Interviewer: What surface does the binder cover on this Helicobacter DUF306 domain-containing protein?

The target: MRVLWVLLFGLMCSVLNASESLLGVSAYTLAKVGRFEVESMQLGEYEIIVPYEVENAFLSFAGSQVNGIVGCNSFFAPYQAQGGGKVLVVGAGGLTRKMCASSIESNIEAIFAKNFYGRFIVQGSDELIELVGDNGFRIRLVPSLSLEP

The starting binder: DEDEPGGEWEVEFFDPDNGQAFDVRFEFKLISDDSYPEFVEQMKAAFDERGVDPEPFAEVFMQLYLMMREEAQ

Designer: It covers an exposed strand edge and the face beside it. The binder's first strand pairs with the backbone of target G93, L95 and R97, and its third helix lies over target F76. Every structure and binding change here is computed, not measured.

Interviewer: Would V11F outcompete the starting design?

Designer: No, it is predicted to lose heavily. V11 tucks against target F76 and T96, whereas the mutant has no reliable bound pose. A ring probably overfills that space.

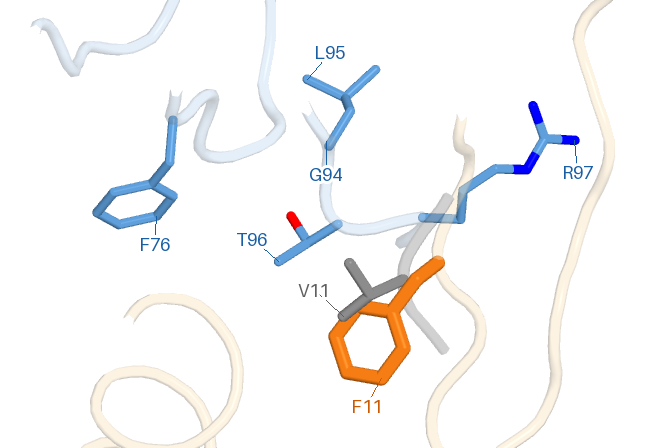
V11F near target F76 and T96, with the old side chain gray, the new one orange and target residues blue. Dashes in these pictures mark polar contacts in a single prediction; the text goes by what most predictions agree on, which may be fewer bonds.

Interviewer: How would you characterise D23E?

Designer: Strongly unfavourable, in the prediction. D23, on the second strand, packs against target R97 and forms a salt bridge with it. Glutamate keeps only the bridge, and binder F14 leaves target G94 and L95. The extra length may shift the fit.

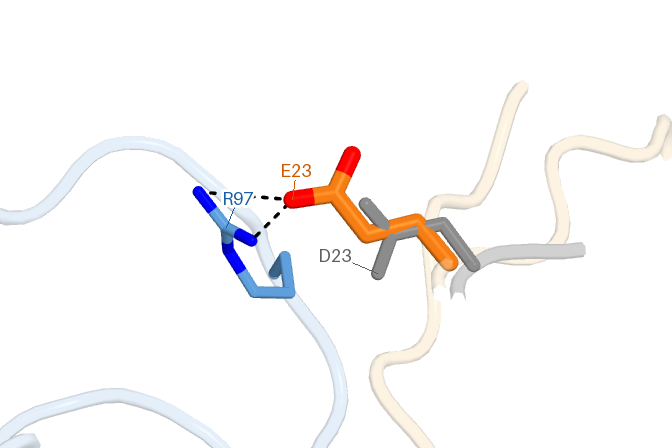
D23E beside target R97.

Interviewer: Do E12L and M67A together hurt or help?

Designer: They are predicted to help, giving a new working design. Leucine keeps the backbone hydrogen bond to target L95 and trades the R97 salt bridge for greasy contact with L95. On the helix, alanine still meets target F76 but releases T96, while binder L64 gains target G94, L95 and T96. The helix may settle closer, but neither substitution can be credited alone.

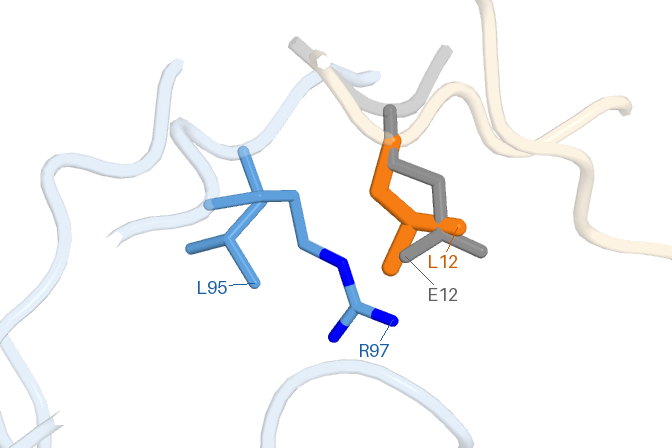
E12L with target L95 and R97.

Interviewer: Would L64F beat that working design?

Designer: No, it would plausibly lose by a wide margin. The ring touches the same target residues as leucine, F76 and G94 through T96, but binder L12 loses target L95 and binder E71 loses target K98. I infer that the bulk pushes neighbouring contacts apart.

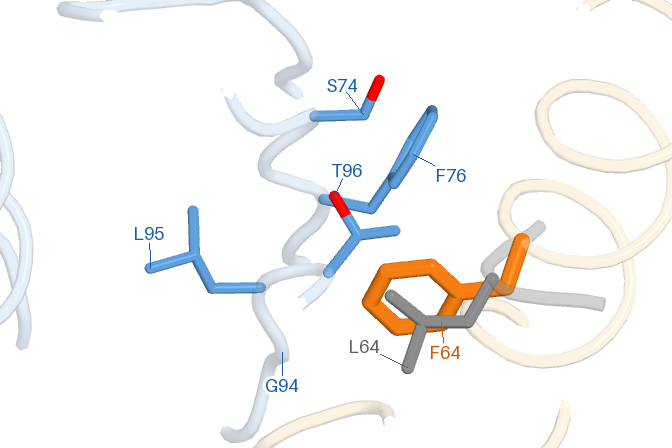
L64F among target F76, G94, L95 and T96.

Interviewer: What is the effect of E59Q?

Designer: Neutral: predicted binding is about the same, so E59 stays. Both side chains only graze target Q65, suggesting that the charge matters little.

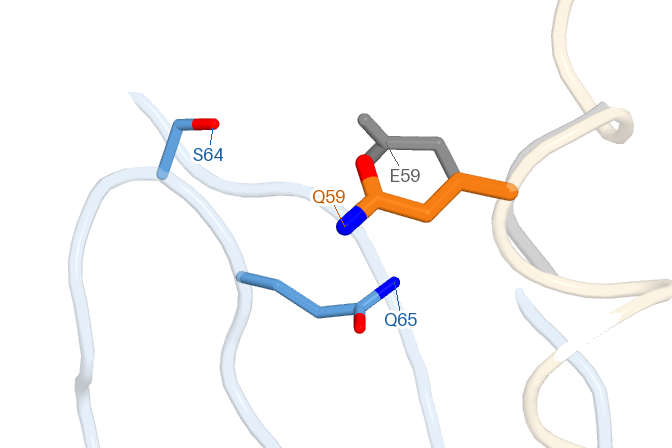
E59Q near target S64 and Q65.

Interviewer: Do F14L, A67S and E71R help or hurt?

Designer: Together they hurt modelled binding badly. L14 keeps the backbone bond to target G93 and adds contact with A92 and Y117. S67 swaps packing on target F76 for a hydrogen bond to S74. R71 still touches target K98, now with a like charge. Repulsion and lost packing are both plausible culprits.

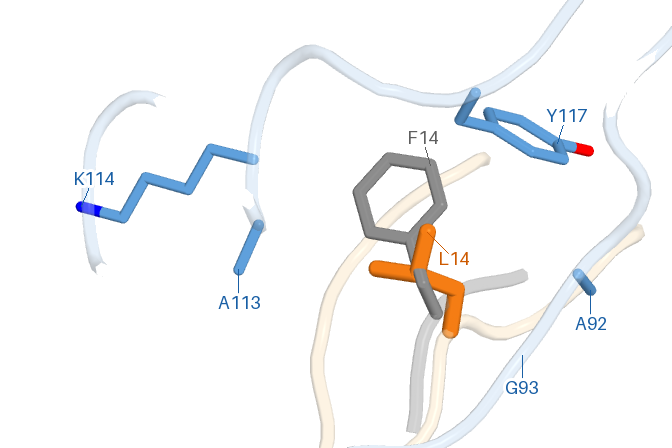
F14L near target A92, G93 and Y117.

Interviewer: Would A21L outcompete the working design?

Designer: Yes, it is predicted to, and it is carried forward. Alanine on the second strand makes no lasting contact, while leucine reaches target A113 and K114. Binder P16 also gains target Y117. This broader nonpolar footprint seems to outweigh losing the salt bridge from binder D23 to target R97.

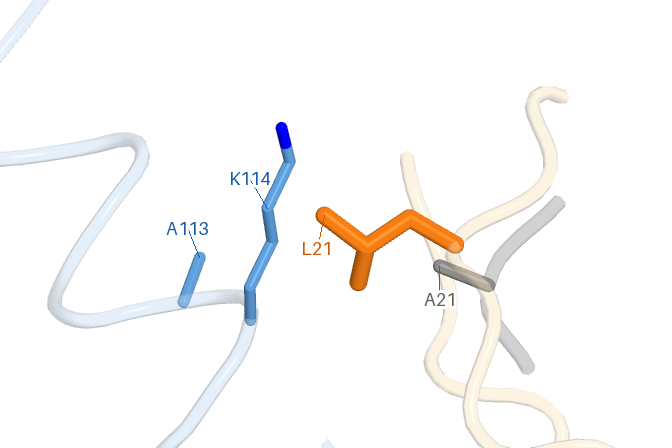
A21L beside target A113 and K114.

Interviewer: How does L12N affect binding?

Designer: Predicted binding suffers severely. Asparagine retains the backbone bond to target L95 but stops packing against it, and binder L21 loses target A113. Binder E10 and F14 gain contacts, apparently without compensating. This suggests that position 12 needs a hydrophobic side chain as well as strand pairing.

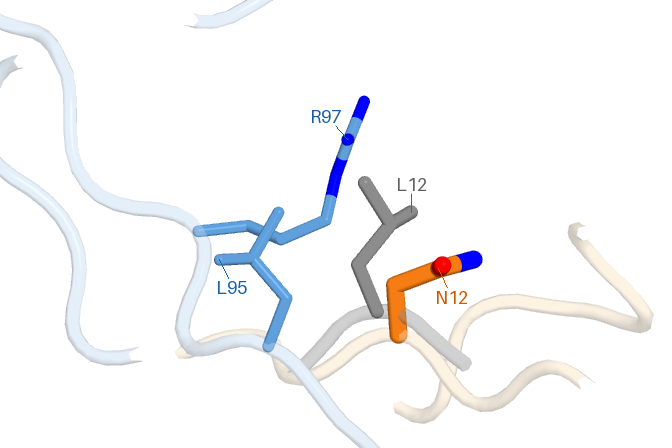
L12N with target L95 and R97.

Interviewer: Do F13Y and E59M hurt or help?

Designer: They are expected to hurt greatly. Binder F13 rests on target G94 and binder E59 on target Q65, but the mutant has no dependable pose. A hydroxyl might be hard to bury near that glycine, though I cannot separate the two substitutions.

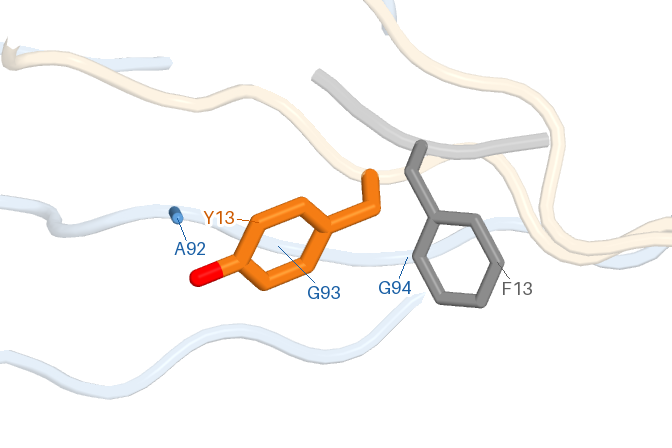
F13Y near target A92, G93 and G94.

Interviewer: Could E71K win against the working design?

Designer: No, it would plausibly lose. Glutamate packs against target K98 and forms a salt bridge. Lysine gives up both and puts two positive charges close together. Repulsion would also fit the earlier mutant containing E71R.

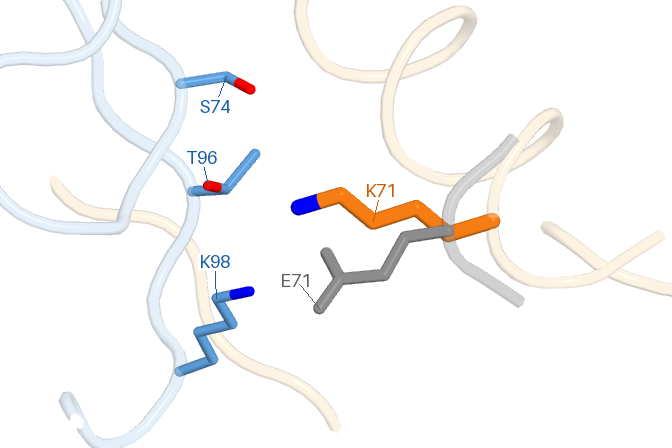
E71K near target S74, T96 and K98.

Interviewer: How would you characterise F14I, G19R and E59P together?

Designer: Favourable: predicted binding improves, and all three enter the working design. Where F14 touched target A92 and Y117, isoleucine touches F75, G93, A113 and Y117, keeping the backbone bond to G93. Its branched shape suits a strand and may nest better here. R19 brushes target Y117 and N135, where glycine had no steady contact. P59 replaces packing on target Q65 with a backbone hydrogen bond. Binder D23 regains its salt bridge while E71 loses its own. The credit belongs to the set.

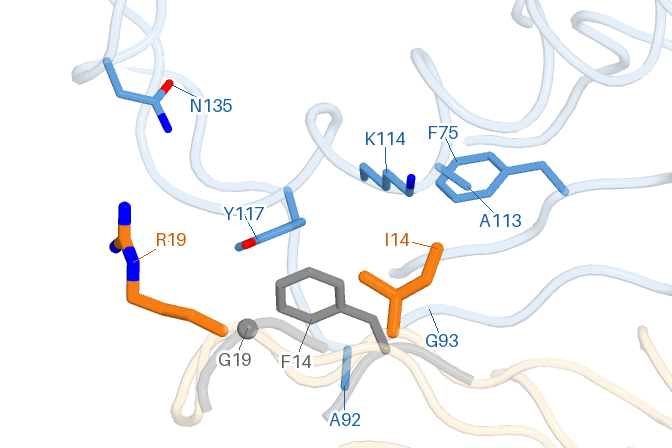
F14I and G19R near target F75, A113, Y117 and N135.

Interviewer: Do R19T and D23Y help or hurt?

Designer: They hurt substantially, by prediction. T19 skims only target Y117, and Y23 lies against target R97 without aspartate's salt bridge. Binder L21 also loses target A113. As with D23E, a larger residue at 23 may disturb the fit, although R19T could contribute.

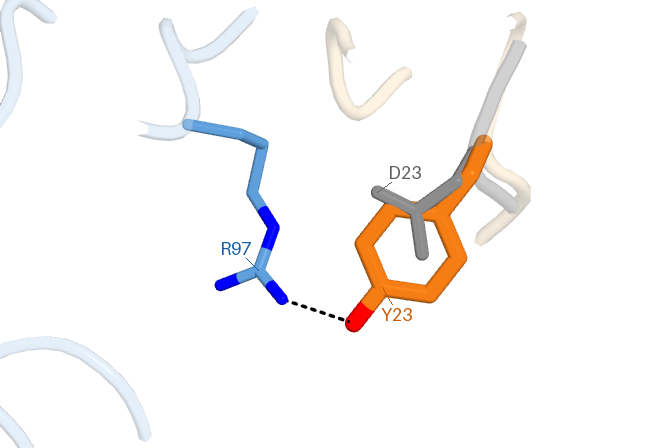
D23Y beside target R97.

Interviewer: Would P56I with P59K outcompete the working design?

Designer: No, the pair is predicted to fall far behind. P56 lightly touches target A92, and P59 bonds to target Q65 through its backbone. No trustworthy pose emerges for the mutant. The prolines may shape the start of the third helix, but that is a guess.

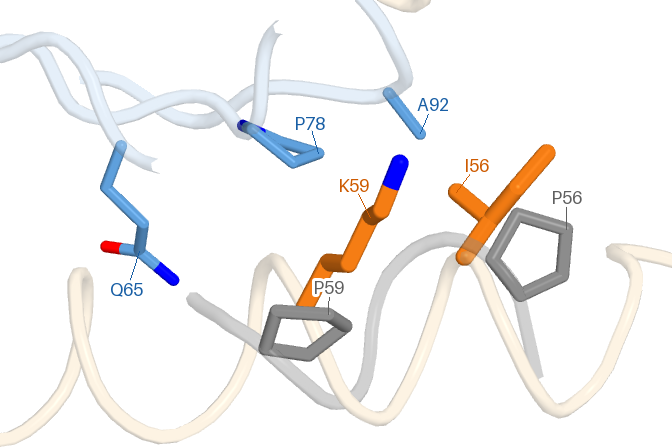
P59K and P56I laid onto the earlier design's pose, near target Q65, P78 and A92.

Interviewer: What is the effect of R19E, Q42V and Q63H?

Designer: Unfavourable: modelled binding weakens. E19 just grazes target Y117, and position 42, on the second helix, has no steady contact either way. H63 stays on target F76 but lacks glutamine's hydrogen bond to Q65. Binder P59 loses its Q65 bond too, and binder L64 leaves target F76. A looser helix is one possible explanation.

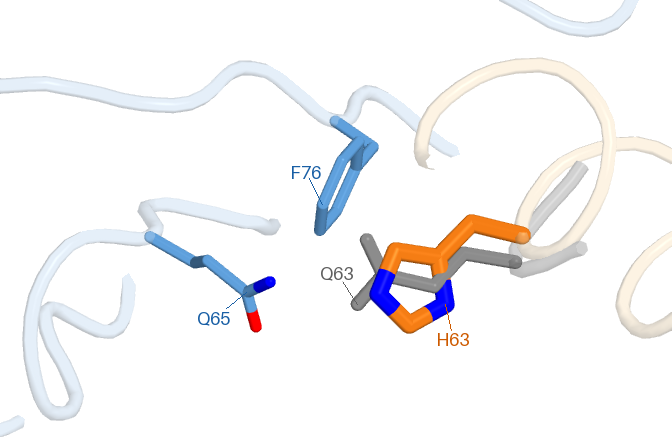
Q63H with target Q65 and F76.

Interviewer: Does D17E hurt or help?

Designer: Neither, in the prediction, so D17 stays. This loop position makes no lasting target contact with either acid, and the charge is unchanged.

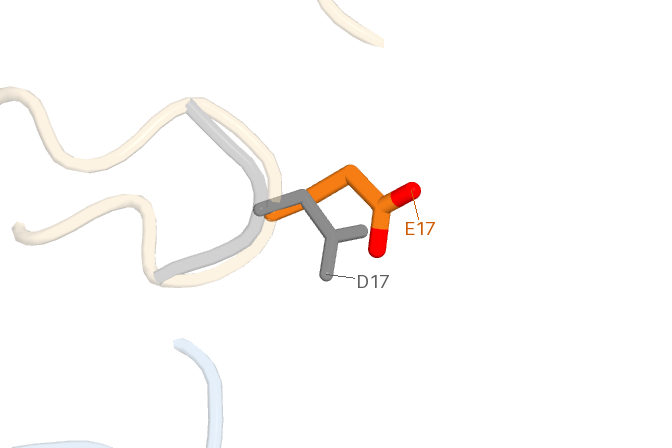
D17E, with no target residue close enough to draw.

Interviewer: Would D3A, P5R and N18T beat the working design?

Designer: No, they are expected to lose by a lot. None of these loop positions holds the target before or after. Binder I14 loses target F75 and A113, and binder P16 loses target G91, but the contacts do not explain how these substitutions cause that.

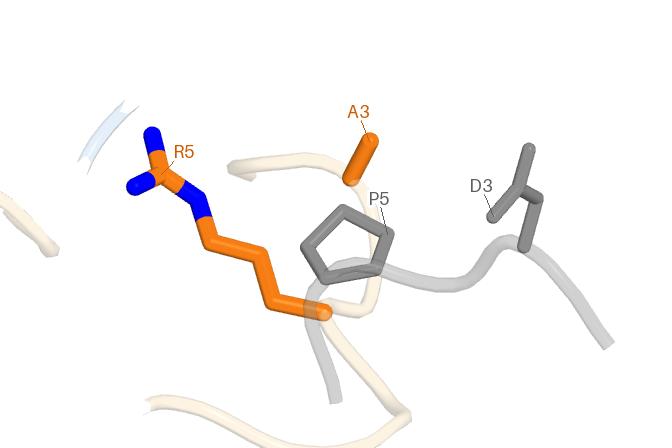
P5R and D3A, with no target residue close enough to draw.

Interviewer: Which design is best overall?

Designer: The one carrying E12L, F14I, G19R, A21L, E59P and M67A. It is predicted to bind far better than the start, with a confidently modelled interface.

Its sequence: DEDEPGGEWEVLFIDPDNRQLFDVRFEFKLISDDSYPEFVEQMKAAFDERGVDPEPFAPVFMQLYLAMREEAQ

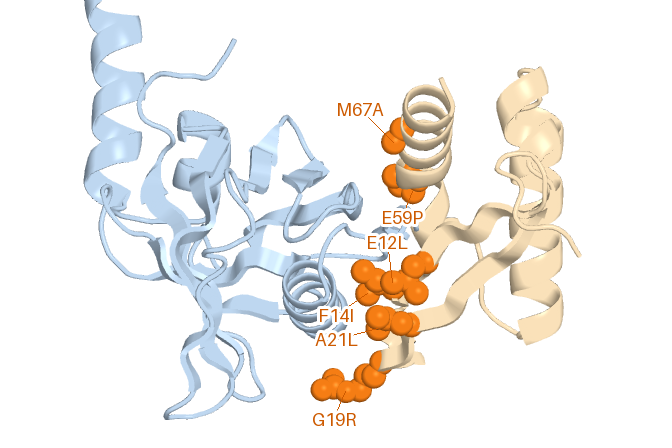
The final complex, target pale blue and binder pale orange, with side chains that differ from the start as orange spheres.

Interviewer: So what does this target want from a binder?

Designer: The predictions favour a strand paired with target G93 and L95, carrying medium-sized hydrophobic side chains at binder positions 12 and 14. Binder P16 covers target G91, A92 and Y117, and binder L21 extends the patch to target A113 and K114. On the helix, binder V60, L64 and A67 provide compact nonpolar cover for target F76, while binder P59 and Q63 hydrogen-bond to target Q65. Acids at binder positions 10, 23 and 71 complement target R97 and K98, although individual salt bridges can be traded away.

The predictions argue against phenylalanine at binder position 11 or 64, a small polar residue at 12, enlarging D23, and positive charge at 71.